Reading a nanobody interface on the endoribonuclease YoeB

The target is YoeB from Lachnospiraceae, possibly a single domain of the protein: MRNLMWQSDAWQEYLEFQSNKTMLKRINLLLKDVMRNGYDASYGKVELLKGDFTGYASIRIDQKNRIIFEADESMVVVIQCGNHYKDH

The starting binder is a nanobody (VHH): QVQLVESGGGLVQAGDSLRLSCAASGLASLIFVMGWFRQAPGREREFVASILKARVTDYGTDSVKGRFAISRDNAKNTMYLQMNSLKPEDTAVYYCAARGLSIFSERQFYWGQGTQVTVSS

Predicted structure:
């Protein structure tokens, strides 16, 4: 099982889910699956990202929310945990 | 602190094959992801393929996935793109790109100078 590391912005996003028990349970299940299986995680739809995000993967929390991560054999690094930004 | 040098481009006929190489030097042992991008005249740079240190691969389109194969030799810090069944639409400058894990560096790629691939009909 891989260690779990958080980029600071992703950790702040994760903390915002603490008052939403259903969403938090879903997020924690997906993280545990990614920690075990990396890119082979199966509880969400894992997609490799392209373009400027090459090397990252996305796993679906729901229609609006994603976990963005990268993983090697020893660790998972969470880059984003929540809603996608509009580009302004 | 990482330098990337592409090679293997050239002029070929439709249906031919080419093999591109990208050699990394400097702090190349820190590289986690390597990839190929291409840019045709008047078009935006597009993602072609990527490969992680653990050799997990991804491709930009289904057309590329069926014809192109990315690989890497971690001991040599070198990445390859085997391009088969080339089409005129594959004509572009092909760029090698690489970066380390985001926790050790900024989320920016190092880029090569590019190598021209031209496919005539």
């Amino acid at each position: 099982m891989r260690n779990l590391m958080w980029q600071s912005d992703a950790w702040q996003e994760y903390l915002e889910f603490q008052s939403n028990k259903t969403m938090l349970k879903r997020i924690n299940l997906l993280l545990k699956d990614v920690m075990r299986n990396g890119y082979d995680a199966s509880y969400g739809k894992v997609e490799l990202l392209k373009g400027d995000f090459t090397g990252y993967a996305s796993i679906r929390i729901d229609q609006k929310n994603r976990i963005i991560f990268e993983a090697d054999e020893s660790m998972v690094v969470v880059i984003q945990c929540g809603n996608h930004y509009k580009d302004h | 602190q990482v330098q990337l040098v592409e090679s293997g481009g050239g002029l070929v006929q439709a249906g031919d094959s080419l093999r591109l190489s990208c050699a990394a030097s400097g702090l190349a042992s820190l590289i986690f992801v390597m990839g190929w991008f291409r840019q045709a005249p008047g078009r935006e740079r597009e993602f072609v393929a990527s490969i992680l240190k653990a050799r997990v691969t991804d491709y930009g389109t289904d057309s590329v996935k069926g014809r192109f194969a990315i690989s890497r030799d971690n001991a040599k810090n070198t990445m390859y793109l085997q391009m088969n069944s080339l089409k005129p639409e594959d004509t572009a400058v092909y760029y090698c790109a690489a970066r380390g894990l985001s926790i050790f560096s900024e989320r920016q790629f190092y880029w090569g100078q590019g190598t021209q691939v031209t496919v005539s009909s």

The site combines the target's strand residues M5, W6, E70, A71, M75, V77 and I79 with its loop residues Q7, Y39, L48 to D52, T54 to Y56, and D72. Every structure and every effect on binding here is computed by a prediction model, and none is measured.

Numbering runs sequentially along each chain and follows no antibody scheme. Edits are always in the binder, and each mutant is compared with the parent sequence, the best design up to that point.

Q: Binder D58, in CDR2, rests against target L48 and forms a salt bridge with target K50. What does D58V do?

A: The mutant is a far better predicted binder and becomes the parent sequence. Valine gives up the salt bridge but stays against L48, and binder S50 gains a hydrogen bond to target T54. A nonpolar neighbor probably suits the leucine better than a charge does.

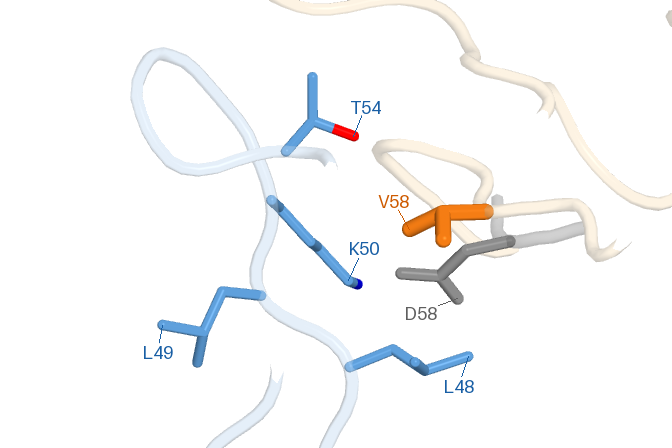
D58V near target L48, L49, K50 and T54, with the old side chain gray, the new one orange and target residues blue. Only one of the repeated predictions is pictured each time, with dashes for its possible hydrogen bonds; only those that persist from model to model count as bonds in the text.

Q: Binder Y59, in CDR2, has a backbone hydrogen bond with target K50. Binder S102, in CDR3, hydrogen-bonds to target Q7 and E70. How does Y59Q+S102Y fare?

A: It is a poorer predicted binder. Backbone bonds survive at both positions, but tyrosine trades serine's side-chain bonds for packing on target Q7, V77 and I79, and binder I103 leaves V77. The lost polar bonds may matter, though neither edit is tested alone.

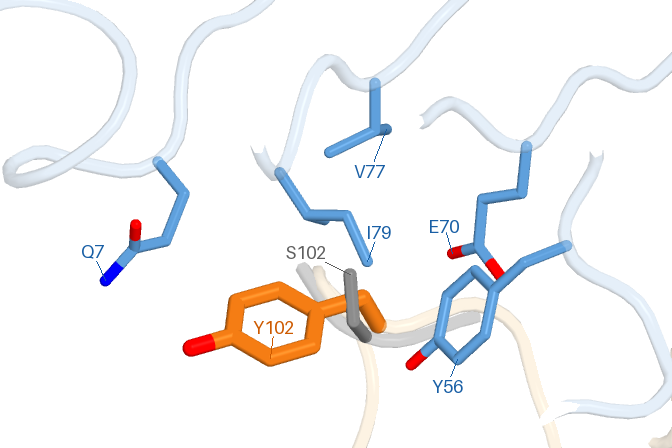
S102Y with target Q7, Y56, E70, V77 and I79.

Q: Binder R99, in CDR3, forms a salt bridge with target E70, lies against Y56 and bonds to the T54 backbone. With Y59 still meeting target K50, what comes of Y59W+R99N?

A: The result is a far poorer predicted binder, with no reliable placement on the target. Asparagine lacks arginine's reach and charge, a plausible cause, but the tryptophan may contribute.

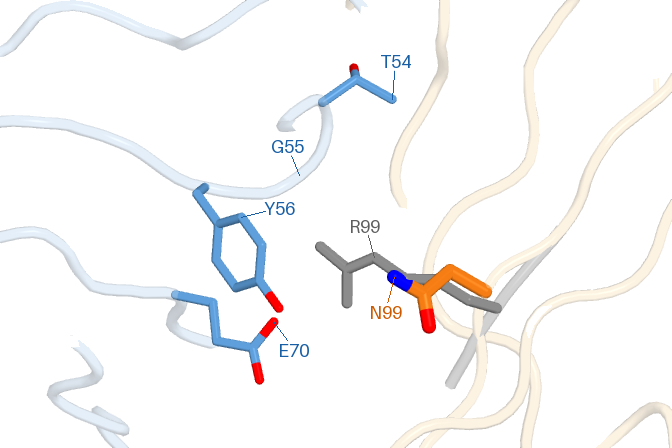
R99N laid onto the parent's pose, with target T54, G55, Y56 and E70.

Q: Binder V33, in CDR1, sits against target T54 and G55. What happens with V33I?

A: This mutant is a far poorer predicted binder, and the model cannot settle on a complex. Isoleucine adds only one carbon, which suggests very little spare room against this target loop.

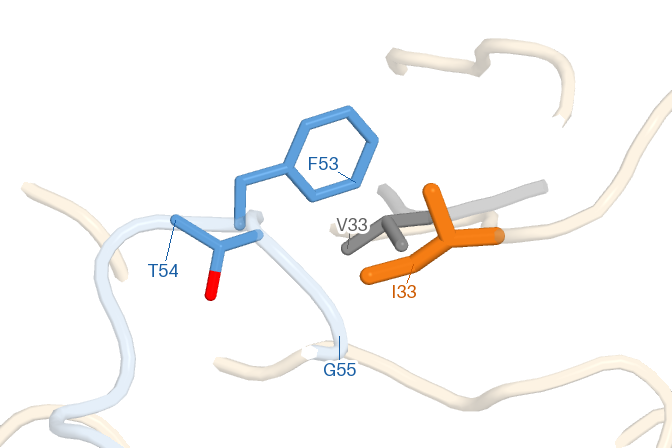
V33I beside target F53, T54 and G55.

Q: Binder L101, in CDR3, leans on target E70. What is the effect of L101I?

A: It gives a far poorer predicted binder whose position is uncertain. Size and greasiness are unchanged, so shape may be responsible: isoleucine branches closer to the backbone and could alter how the loop sits.

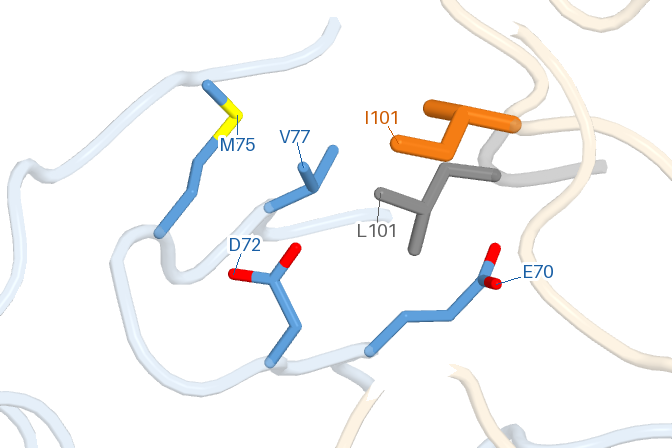
L101I with target E70, D72, M75 and V77.

Q: Binder F32, in CDR1, touches target A71, while L101 touches target E70. How does F32D+L101F compare?

A: The pair makes a far poorer predicted binder, with no dependable docking. Aspartate would bring negative charge near target E70 and D72, and phenylalanine adds bulk. Either could be at fault.

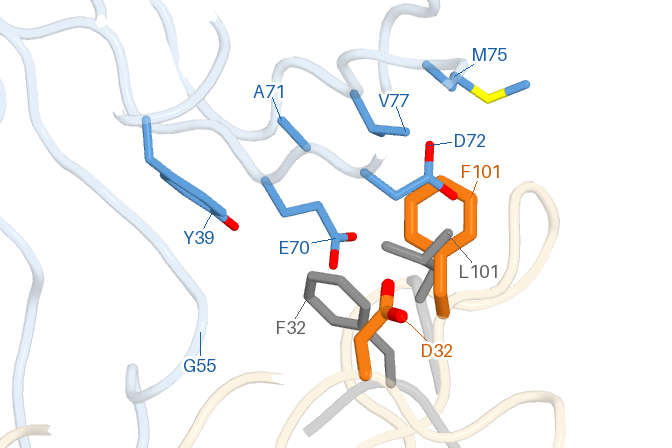
F32D+L101F with target Y39, G55, E70, A71, D72, M75 and V77.

Q: Binder V58 contacts target L48, and L101 contacts target E70. What about V58G+L101I?

A: This is a far poorer predicted binder. Isoleucine does find a place here, against target E70, D72, M75 and V77, but glycine makes no lasting contact. Binder S50 and S102 also lose their hydrogen bonds to target T54 and Q7, respectively. Since L101I does badly alone, the cost of glycine is unclear.

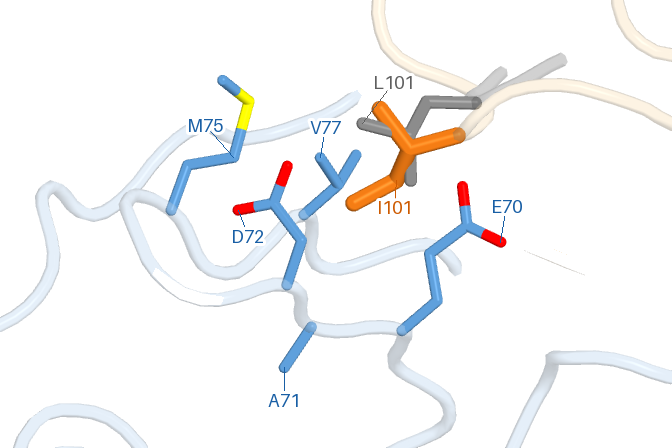
L101I with target E70, A71, D72, M75 and V77.

Q: The hydroxyl of binder S102 bonds to target Q7 and E70. What does S102R change?

A: The mutant comes out as a far poorer predicted binder. Arginine keeps the backbone bond to E70 and lies along target Q7 and I79, but forms no salt bridge. The spot seems to suit a short hydroxyl better than a long, charged chain.

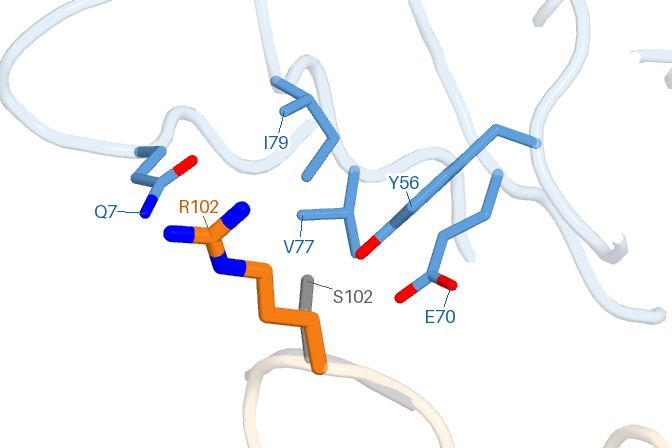
S102R with target Q7, Y56, E70, V77 and I79.

Q: Binder F109, in CDR3, rests on target T54, and Y59 has its backbone bond with target K50. Where does Y59D+F109Y land?

A: It is a far poorer predicted binder. Aspartate only grazes K50, and tyrosine only brushes target G51, D52 and T54. Both positions loosen, so the loss cannot be assigned to one.

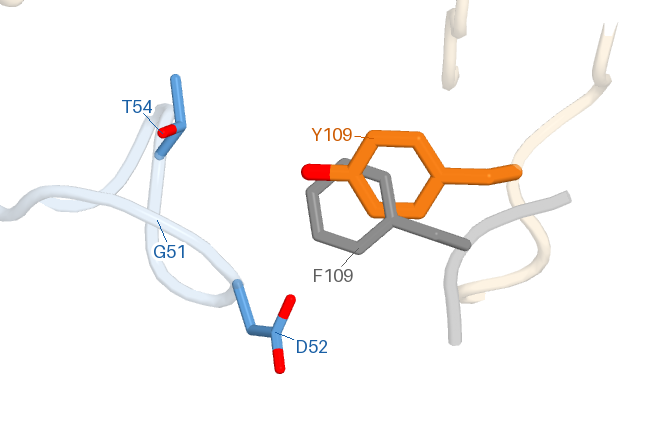
F109Y near target G51, D52 and T54.

Q: Binder V56, in CDR2, just reaches target L48, and I103, in CDR3, lies on target M5 and V77. What follows from V56W+I103M?

A: A poorer predicted binder results. Tryptophan packs against target Y39 and L48, methionine adds target M75, and binder R55 gains a salt bridge with target D40. These richer contacts do not explain the decline.

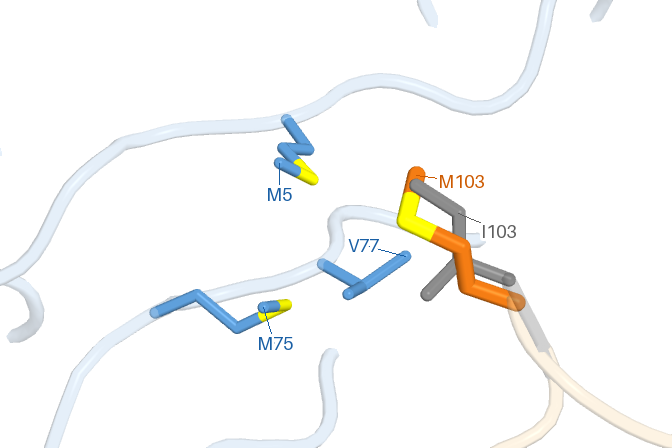
I103M with target M5, M75 and V77.

Q: Binder V33 meets target T54 and G55, and F104, in CDR3, meets target M75. How does V33F+F104S do?

A: It proves a far poorer predicted binder, lacking a trustworthy pose. A ring may crowd a space that seems too tight for isoleucine, though serine also removes a nonpolar partner for M75.

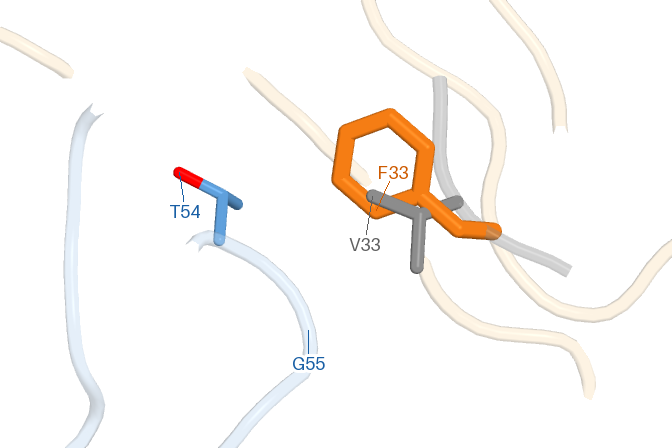
V33F beside target T54 and G55.

Q: Binder F32 lies against target A71, whereas E106, in CDR3, has no consistent target contact. What does F32H+E106G do?

A: This mutant is a better predicted binder, and both edits enter the parent sequence. Histidine hydrogen-bonds to target Y39, binder L101 gains contact with target M75, and glycine stays clear of the target. The new bond may help, but so might the loop's added flexibility or lost negative charge.

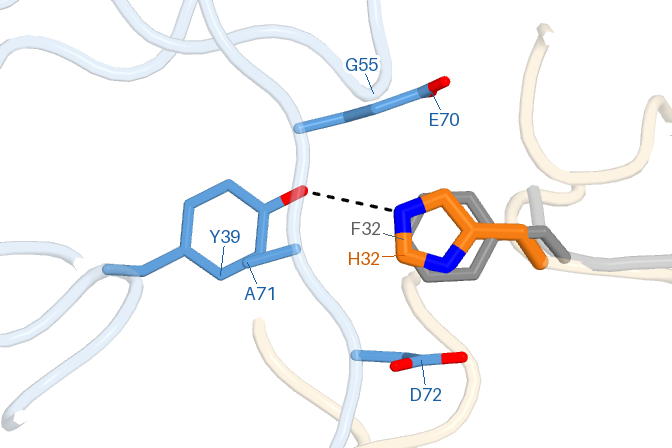
F32H with target Y39, G55, E70, A71 and D72.

Q: Binder S102 bonds to target Q7 and E70, and F109 sits on target T54. What is the outcome of S102A+F109P?

A: It is a poorer predicted binder. Alanine touches target Y56 and keeps the backbone bond to E70, but has no hydroxyl to offer. Proline loses steady contact with the target. Both losses could contribute.

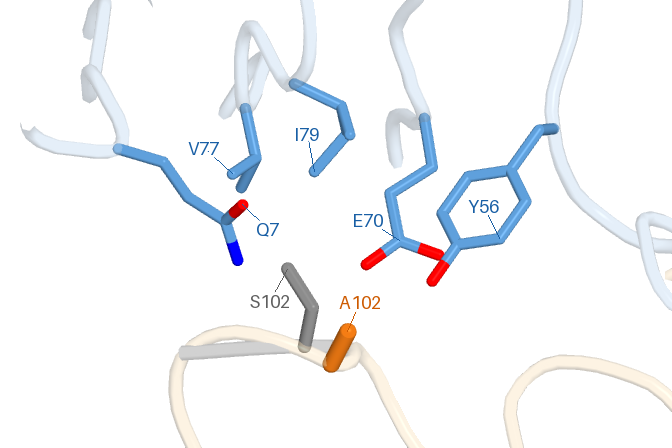
S102A with target Q7, Y56, E70, V77 and I79.

Q: Binder R99 engages target T54, Y56 and E70, and L101 now covers target E70, D72 and M75. What happens with R99S+L101N?

A: The mutant is a far poorer predicted binder that the model cannot place with confidence. Removing a salt bridge and nonpolar packing together probably leaves CDR3 with too little grip around E70.

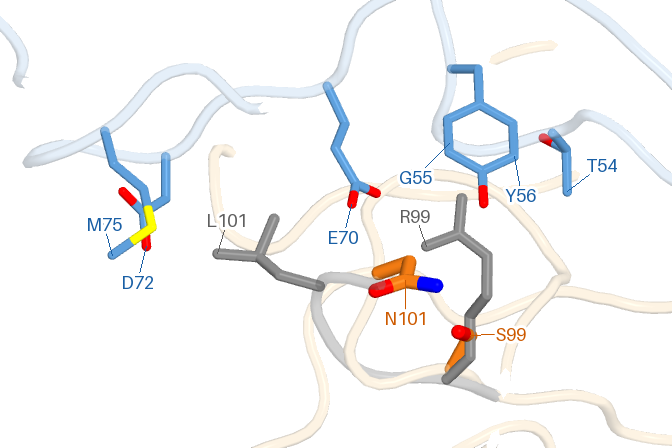
R99S+L101N laid onto the parent's pose, with target T54, G55, Y56, E70, D72 and M75.

Q: Binder L101 lies across target E70, D72 and M75, and F109 against target T54. How does L101N+F109I fare?

A: It yields a far poorer predicted binder. Asparagine hardly reaches E70, and isoleucine only skims target D52. Binder R107 replaces S102 as the hydrogen-bond partner of target Q7. Weaker packing at both edited positions is a likely cause.

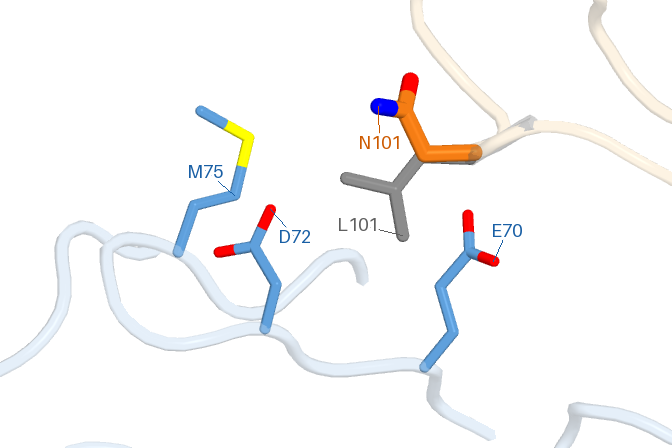
L101N near target E70, D72 and M75.

Q: Binder V33 and F109 both press on target T54, and V33 also on G55. What comes of V33S+F109S?

A: This is a far poorer predicted binder, without a well-defined complex. Small polar side chains presumably strip nonpolar cover from T54, although their separate effects are unknown.

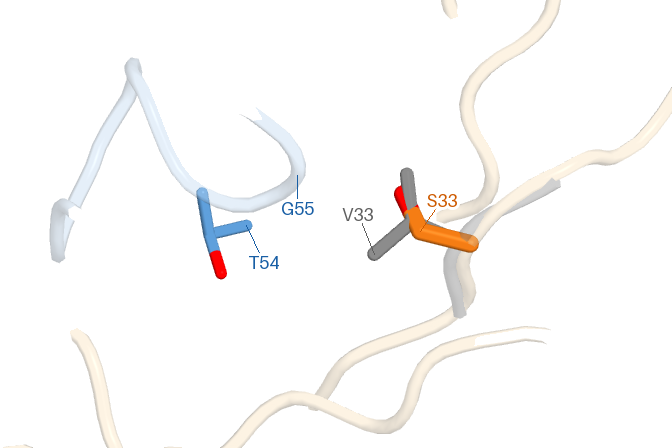
V33S laid onto the parent's pose, with target T54 and G55.

Q: In CDR2, binder A54 has no regular target contact, and V56 lightly touches target L48. What does A54S+V56I do?

A: The mutant is a better predicted binder and becomes the parent sequence. Isoleucine packs against target Y39, while serine remains off the target. The added packing may help, but tryptophan also reached Y39 in a mutant that did worse, and serine could act indirectly.

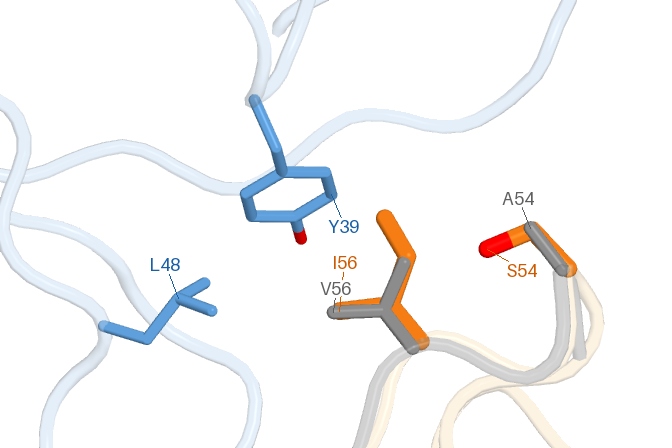
A54S+V56I with target Y39 and L48.

The best design overall carries F32H+A54S+V56I+D58V+E106G. It is a far better predicted binder than the start, with a confidently modelled interface: QVQLVESGGGLVQAGDSLRLSCAASGLASLIHVMGWFRQAPGREREFVASILKSRITVYGTDSVKGRFAISRDNAKNTMYLQMNSLKPEDTAVYYCAARGLSIFSGRQFYWGQGTQVTVSS

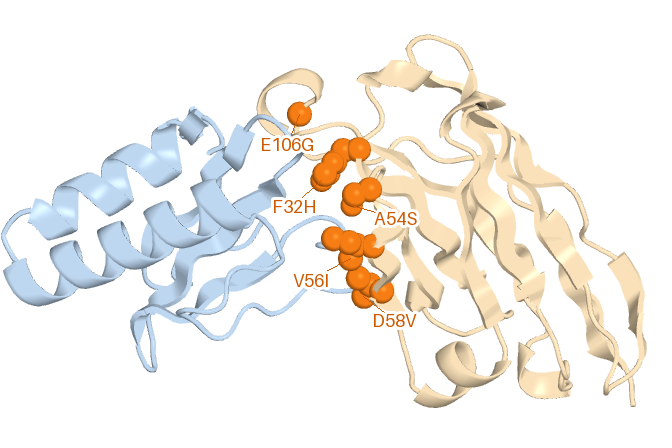
The final complex, with the target pale blue, the binder pale orange and side chains that differ from the start as orange spheres.

The predictions favor a binder that holds both the target's strand around E70 and its loop from L48 to Y56. On the strand side, they favor long, positive R99 against E70, leucine at 101, and a small hydroxyl at 102 for target Q7 and E70. Nonpolar binder I103 and F104 cover target V77 and M75.

On the loop side, they favor compact V33 and aromatic F109 against target T54, and valine over aspartate at 58 beside target L48, the clearest single gain. Binder Y59 and G60 hold target K50 through backbone bonds. Framework F37 and F47 add packing and R45 pairs with target D52, though these go untested. Near target Y39, binder H32 and I56 are favored, each on evidence shared with a partner edit.

The predictions argue against enlarging V33, reshaping L101 or putting a bulky residue at 102. Every mutant that replaces Y59, R99 or F109 also does worse, though always with a second edit present. Extra contacts or a salt bridge alone do not guarantee a better predicted binder on this surface.